Interviewer: A phenylalanine on a short helix sits in the middle of this site, ringed by nanobody side chains. The target is the U6 snRNA-associated Sm-like protein LSm6, from Dikarya.

Target sequence: MSDPSKFLSGIRGERVVVKLHSGIEYKGRLQSIDSFMNIVLHDSSEHINNNLTHKYNDMFIRGNNVLYISAD

Starting nanobody: QVQLQESGGGLVQAGDSLRLSCAASGRISSKYIMGWFRQAPGKEREFVAASGSRTVYDDSVKGRFTISRNNAKNTVYLQMNSLKPEDTAVYYCVAGSKSLIYLGPDFEKALYWGQGTQVTVSS

Modelled complex:
Amino acid sequence: MSDPSKFLSGIRGERVVVKLHSGIEYKGRLQSIDSFMNIVLHDSSEHINNNLTHKYNDMFIRGNNVLYISAD
Amino acid sequence: QVQLQESGGGLVQAGDSLRLSCAASGRISSKYIMGWFRQAPGKEREFVAASGSRTVYDDSVKGRFTISRNNAKNTVYLQMNSLKPEDTAVYYCVAGSKSLIYLGPDFEKALYWGQGTQVTVSS
């Protein structure tokens, strides 16, 4: 099995953008990622249509909602 | 835009060591996660090691393999100690641009891949 979570764990602590299938983007510091691509972000913010709509401290993202991840 | 060339593979005996090298044609600055994957005959490709802000190893190689990188020389290394027959595989150097590092089921397509180097460990 090609497990992307171990490779991506190489950037824990860095700021990332997590794009959801819904079109929503979450930006935050990557705290953890597991083998189901579930993600915890620190100091996160929600962006809809490139507009900041909400800020959160910690945020959990279900892996099946994730479209892509990139550095912020 | 990054081309990767592995070297250092070969045929060795169980218990031996090998050092793989991966030369990159582009700059492999802190903007890339570098890593190694491997594929044994009849098996799916599997993660071996990654070097980004942190270093991560698959449990099957932890303590035996060491990834390192020299960004100034655009080179990544995999030191493989205490080799076992189950380490027999084609080893691929990979680079993941941090600007797009995961694309769901297309994850592997978002990576830059070397051509692979064969490592064969006989008992």

How should we read the results?

Designer: All structures and binding outcomes here are computed, and none comes from an experiment. Numbering runs sequentially along each chain, without an antibody scheme. Each round alters the best binder so far, called the parent.

Interviewer: What happens with I to N at position 33 and K to F at position 98?

Designer: Binder I33 touches target F7 and I11, while binder K98 meets target I11, forms a salt bridge with E14 and bonds to the backbone of A71. The pair is predicted to bind far worse and is dropped. No reliable pose emerges, so contacts cannot explain the loss or divide the blame.

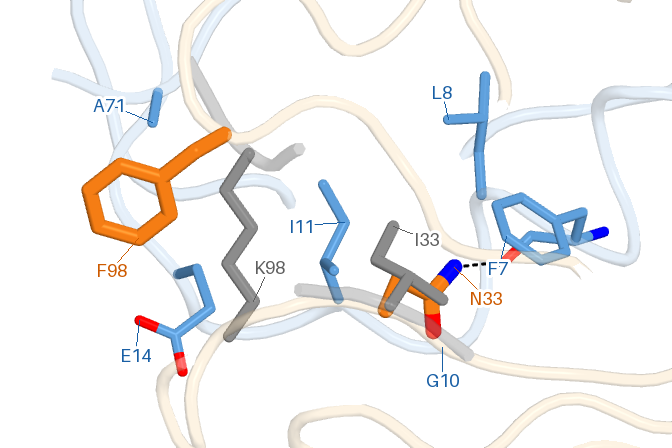
I to N at position 33 and K to F at position 98, old side chains gray and new ones orange, near target F7, I11 and E14 in blue. Each close-up shows one of several predicted models, with close polar atoms joined by dashes; some don't hold up in repeat predictions, and the text doesn't count them.

Interviewer: And V to T at position 94?

Designer: The valine rests against target F7. The replacement is predicted to be harmless but brings no gain, so the parent stays. Threonine only grazes the ring, which suggests this contact contributes little.

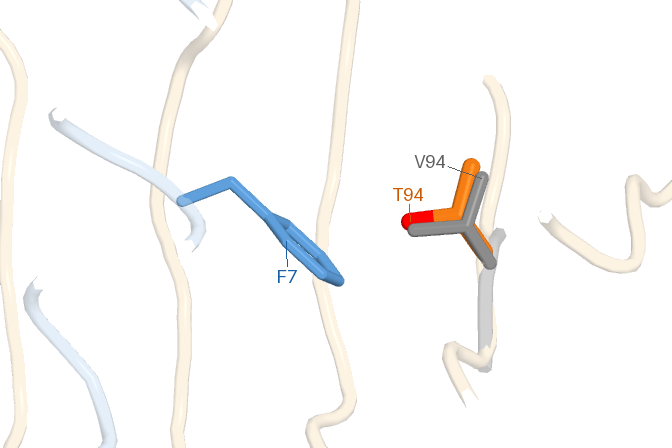
V to T at position 94, beside target F7.

Interviewer: What about G to A at position 104 with F to W at position 107?

Designer: Both lie in CDR3, where the glycine brushes target L67 and the phenylalanine contacts target P4 and F7. Together they are expected to enhance affinity, and this becomes the parent. Alanine sits against target L67 with a backbone hydrogen bond, and tryptophan covers target S2, D3 and P4. A steadier loop or a broader ring could be responsible; neither is tested alone.

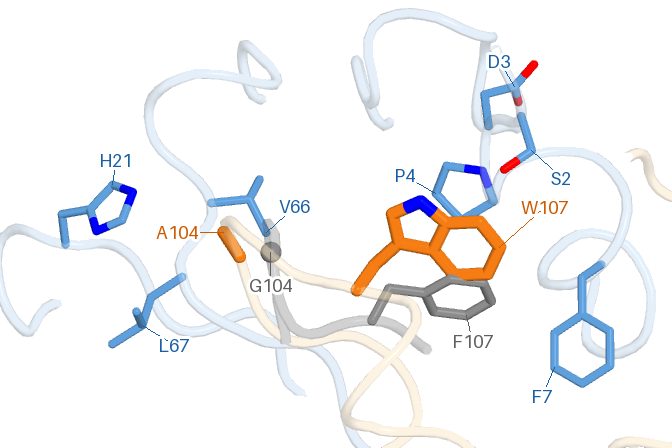
G to A at position 104 and F to W at position 107, with target S2, D3, P4 and L67.

Interviewer: How do G to A at position 52 and Y to F at position 102 fare?

Designer: The CDR2 glycine skims target G10. The CDR3 tyrosine nestles among target P4, L8, M37, V66, Y68 and I69, pairing backbones with I69. Predicted binding is about the same, and neither is kept. Alanine now leans on target G10, while phenylalanine retains all those contacts except Y68, so the ring seems to do much the same job.

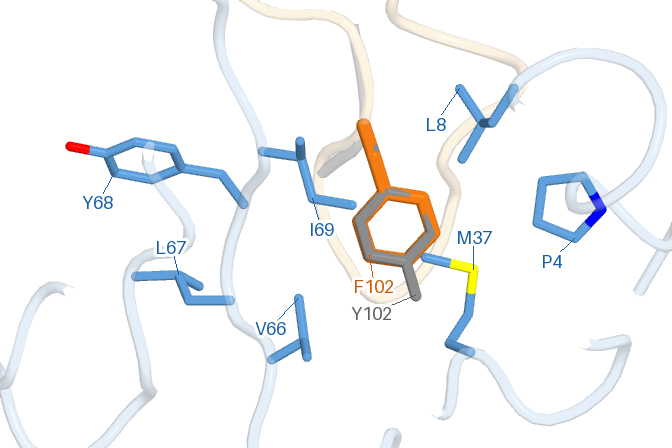
Y to F at position 102, among target P4, L8, M37 and I69.

Interviewer: What does I to Y at position 101 do?

Designer: This isoleucine contacts target L8, I11 and I69, and also pairs backbones with I69. Tyrosine is expected to reduce affinity sharply and is rejected. It lies against target Y68 and S70 without the backbone bond, probably because a rigid ring cannot fit between helix and strand.

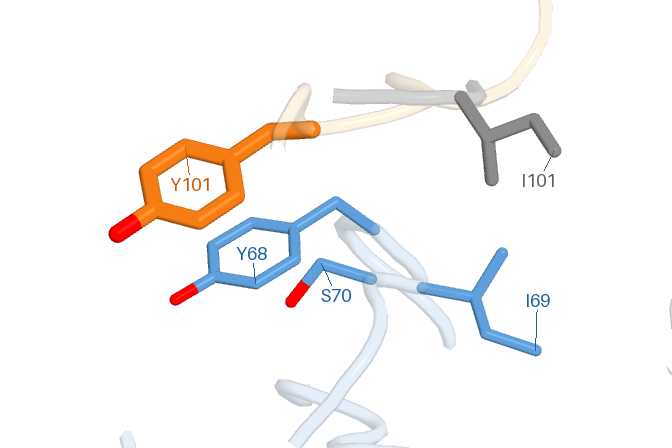
I to Y at position 101 near target Y68 and S70, with the old binder laid onto the new pose.

Interviewer: And Y to F at position 102 alone?

Designer: The tyrosine occupies that pocket around target L8, M37 and V66. Removing its hydroxyl is predicted to be neutral, and the parent keeps tyrosine. Phenylalanine preserves the packing and the backbone bond, so the hydroxyl looks dispensable.

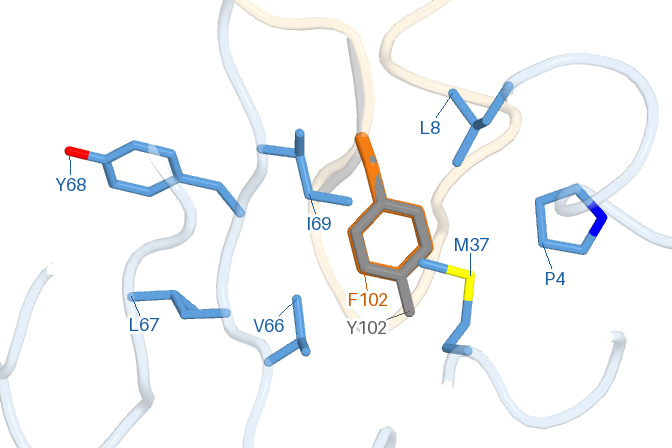
Y to F at position 102, with target L8, M37, V66 and Y68.

Interviewer: What about Y to T at position 102?

Designer: The parent's ring reaches from the target's strand across to P4 and L8. With threonine, the design is predicted to bind much worse and is set aside. The new residue scarcely reaches target L67 and Y68, and binder I101 loses its packing against target I11 and I69. Threonine is probably too short to fill the pocket.

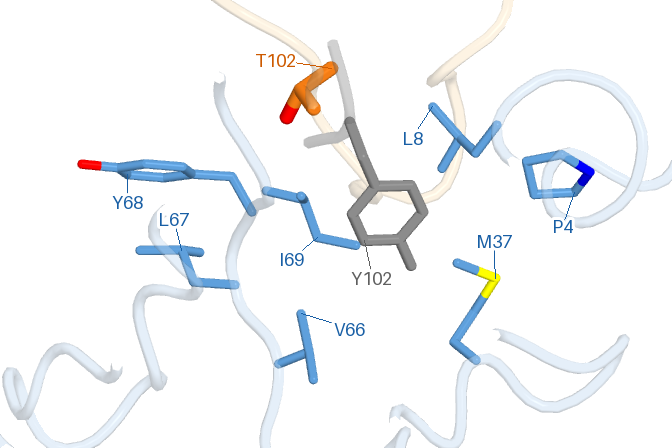
Y to T at position 102, with target M37, L67 and Y68.

Interviewer: And Y to Q at position 102?

Designer: The same pocket contacts are at stake. Glutamine is predicted to be very harmful, so tyrosine remains. It only brushes target L67 and Y68, and binder I101 loosens again. A longer polar chain apparently cannot stand in for a ring.

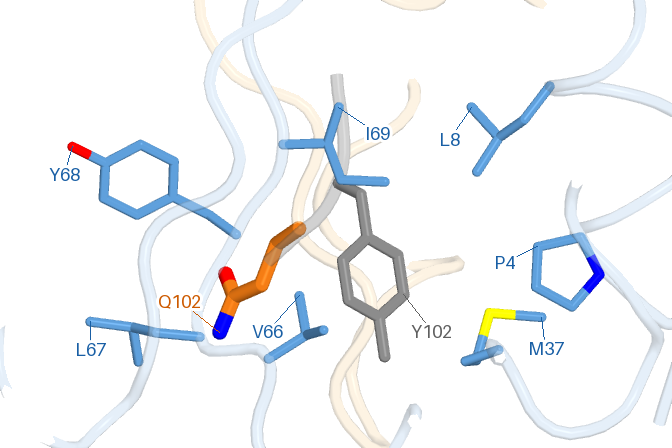
Y to Q at position 102, with target L8, L67 and Y68.

Interviewer: What does K to F at position 98 do by itself?

Designer: The lysine has its contact with target I11, salt bridge to E14 and backbone bond to A71. The replacement is expected to reduce affinity greatly and is discarded. Phenylalanine touches target I11, S70 and A71, but both polar links vanish and binder I101 loses packing. The ring may disturb how CDR3 settles along the strand.

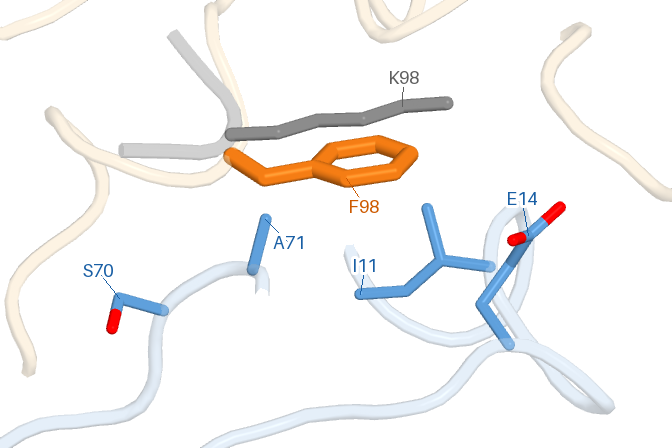
K to F at position 98, near target I11, E14, S70 and A71.

Interviewer: How about V to A at position 56?

Designer: This CDR2 valine lies on K6 and S9 of the target's helix. Alanine is predicted to bind worse, so valine stays. Of those contacts only S9 survives, and nearby CDR2 contacts shift. A methyl group likely covers too little of the helix.

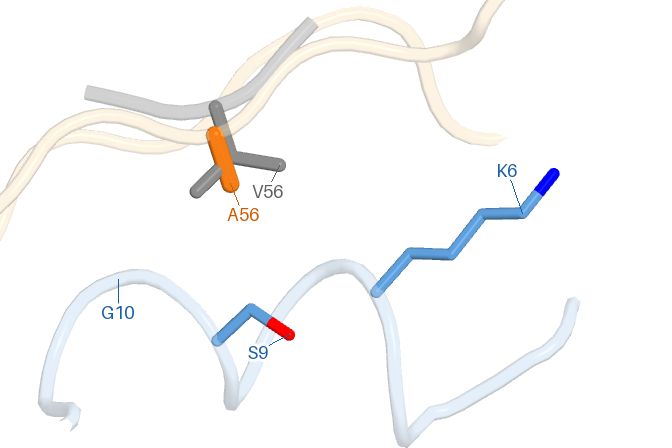
V to A at position 56, beside target K6, S9 and G10.

Interviewer: What comes of I to M at position 101?

Designer: The isoleucine sits among target L8, I11 and I69. Methionine is predicted to be helpful and joins the parent. It keeps target I11, I69 and the backbone bond, trading L8 for S70. Its flexible, nonpolar chain may follow the groove more comfortably.

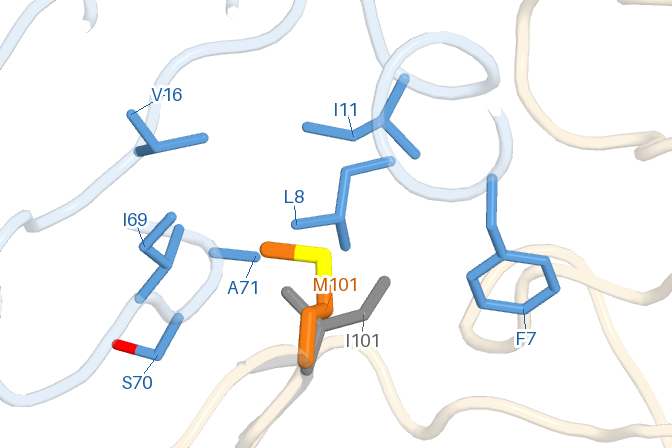
I to M at position 101, among target L8, I11, I69 and S70.

Interviewer: And M to D at position 101?

Designer: The methionine holds target I11, I69 and S70. With aspartate, the nanobody is predicted to bind far worse, so methionine remains. Aspartate touches only target Y68, the backbone bond goes, and binder D58 loses its salt bridge to target K6. The cost of burying a charge probably shifts the pose.

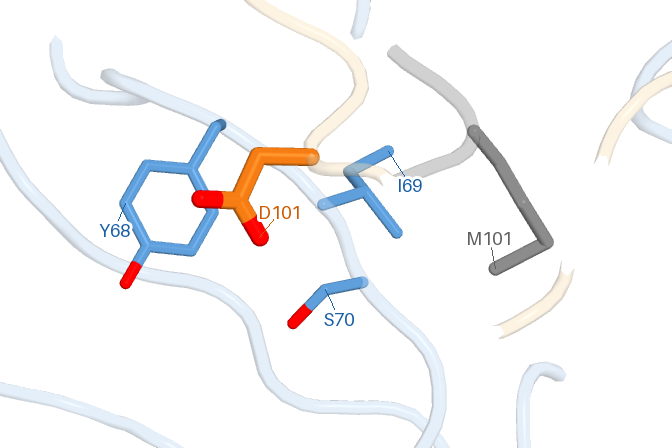
M to D at position 101 near target Y68, I69 and S70, with the old binder laid onto the new pose.

Interviewer: What about I to L at position 33?

Designer: In CDR1, the isoleucine touches target F7 and I11. Leucine is expected to enhance affinity and is carried forward. It keeps both contacts and adds target L8 and G10, so branching farther from the backbone seems to suit the helix surface.

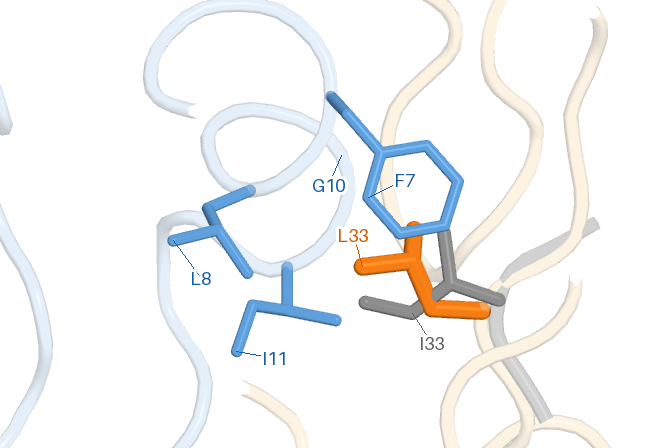
I to L at position 33, against target F7, L8, G10 and I11.

Interviewer: How does S to D at position 99 fare?

Designer: The serine makes only glancing contact with target S70. Affinity is expected to stay about level, and the parent is unchanged. Aspartate is just as peripheral, which may be why its charge is tolerated.

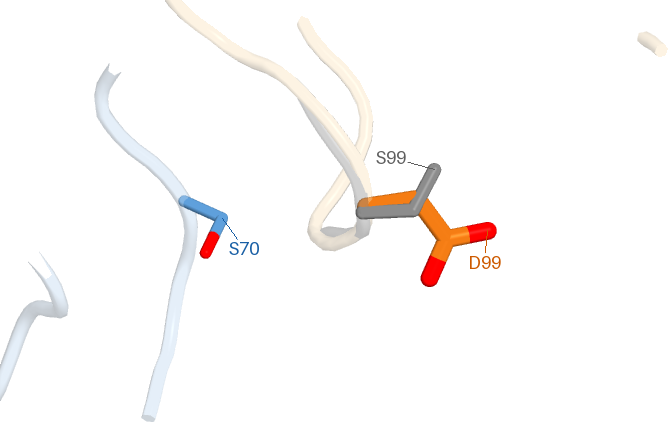
S to D at position 99, beside target S70.

Interviewer: And K to F at position 98 with A to P at position 104?

Designer: In this parent, the lysine touches target A71 and the alanine target L67, each with a backbone bond. The combination is predicted to be very harmful and is dropped. Phenylalanine keeps the A71 bond and adds target I11, while proline leaves L67 for target P4. Proline has no amide hydrogen to donate, which may matter, but this phenylalanine is also unfavorable alone in an earlier parent, so proline's share is unknown.

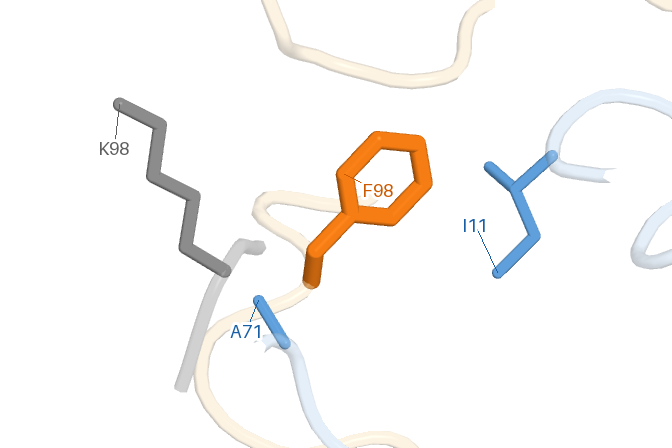
K to F at position 98, near target I11 and A71.

Interviewer: What does Y to R at position 102 do?

Designer: The tyrosine still fills the pocket lined by target P4, L8, M37 and V66. Arginine is expected to reduce affinity severely and is not kept. It merely skims target L67 and Y68, presumably because its charge is unwelcome in the nonpolar pocket.

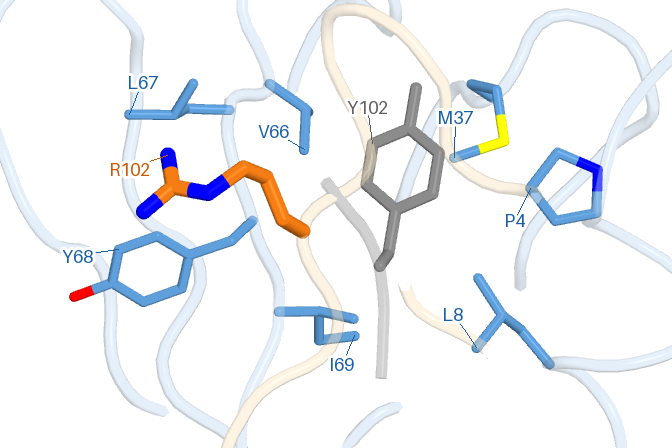
Y to R at position 102, with target M37, V66, L67 and Y68.

Interviewer: How about K to W at position 31?

Designer: This CDR1 lysine has no lasting contact with the target. The replacement is predicted to make little difference, so the parent stands. Tryptophan finds no stable partner either. Binder Y32 gains contacts with target I11, E14 and A71, and why they bring no benefit is unclear.

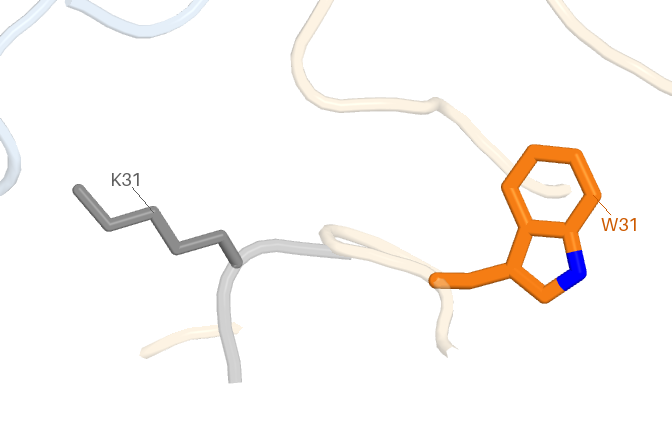
K to W at position 31, with the old binder laid onto the new pose and no target residue close enough to draw.

Interviewer: And G to R at position 96 with L to F at position 100?

Designer: The glycine hardly reaches target F7, and the leucine rests on target Y68. This round's design is predicted to bind much worse and is rejected. Arginine presses against F7 and phenylalanine stays on Y68, while binder E44 and R45 lose hydrogen bonds to target S2. Crowding near F7 is plausible, but either replacement could be responsible.

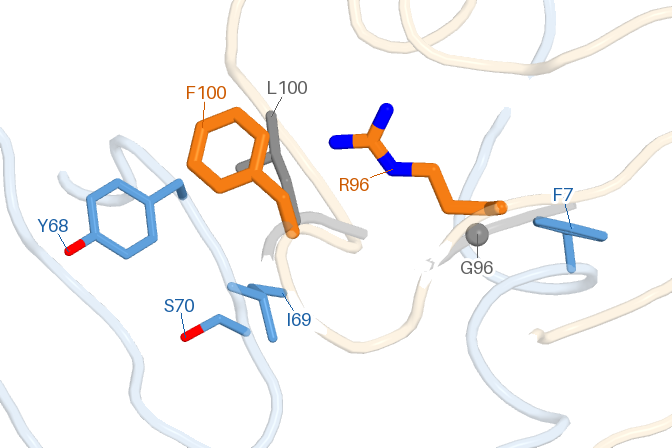
G to R at position 96 and L to F at position 100, near target F7 and Y68.

Interviewer: Which design is best overall?

Designer: The one carrying L33, M101, A104 and W107, which is predicted to bind far better than the start, with a confidently modelled interface.

Final sequence: QVQLQESGGGLVQAGDSLRLSCAASGRISSKYLMGWFRQAPGKEREFVAASGSRTVYDDSVKGRFTISRNNAKNTVYLQMNSLKPEDTAVYYCVAGSKSLMYLAPDWEKALYWGQGTQVTVSS

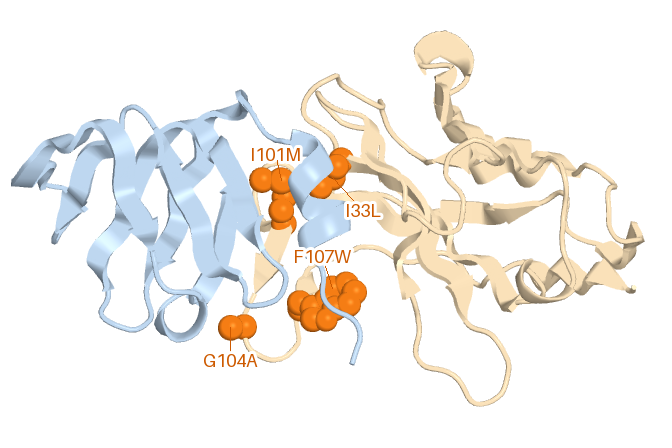
The whole final complex, with the target pale blue, the binder pale orange and side chains that differ from the start as orange spheres.

Interviewer: So what does this target want from a binder?

Designer: The predictions favor nonpolar cover for its helix and backbone pairing along its strand. Binder L33, F37, F47, A50 and L111 surround target F7, with leucine preferred to isoleucine at 33 and valine to alanine at nearby 56. In CDR3, they favor lysine over phenylalanine at 98, a flexible nonpolar chain at 101 and an aromatic ring, tyrosine or phenylalanine, at 102. Alanine at 104 and tryptophan at 107 are favored as a pair.

They argue against tyrosine or aspartate at 101, small, polar or charged substitutes for the ring at 102, and enlarging 96 and 100 together. The replacements at 31, 94 and 99 are tolerated but offer nothing. The favored side chains fill the space between helix and strand while preserving the backbone bonds to target L67, I69 and A71.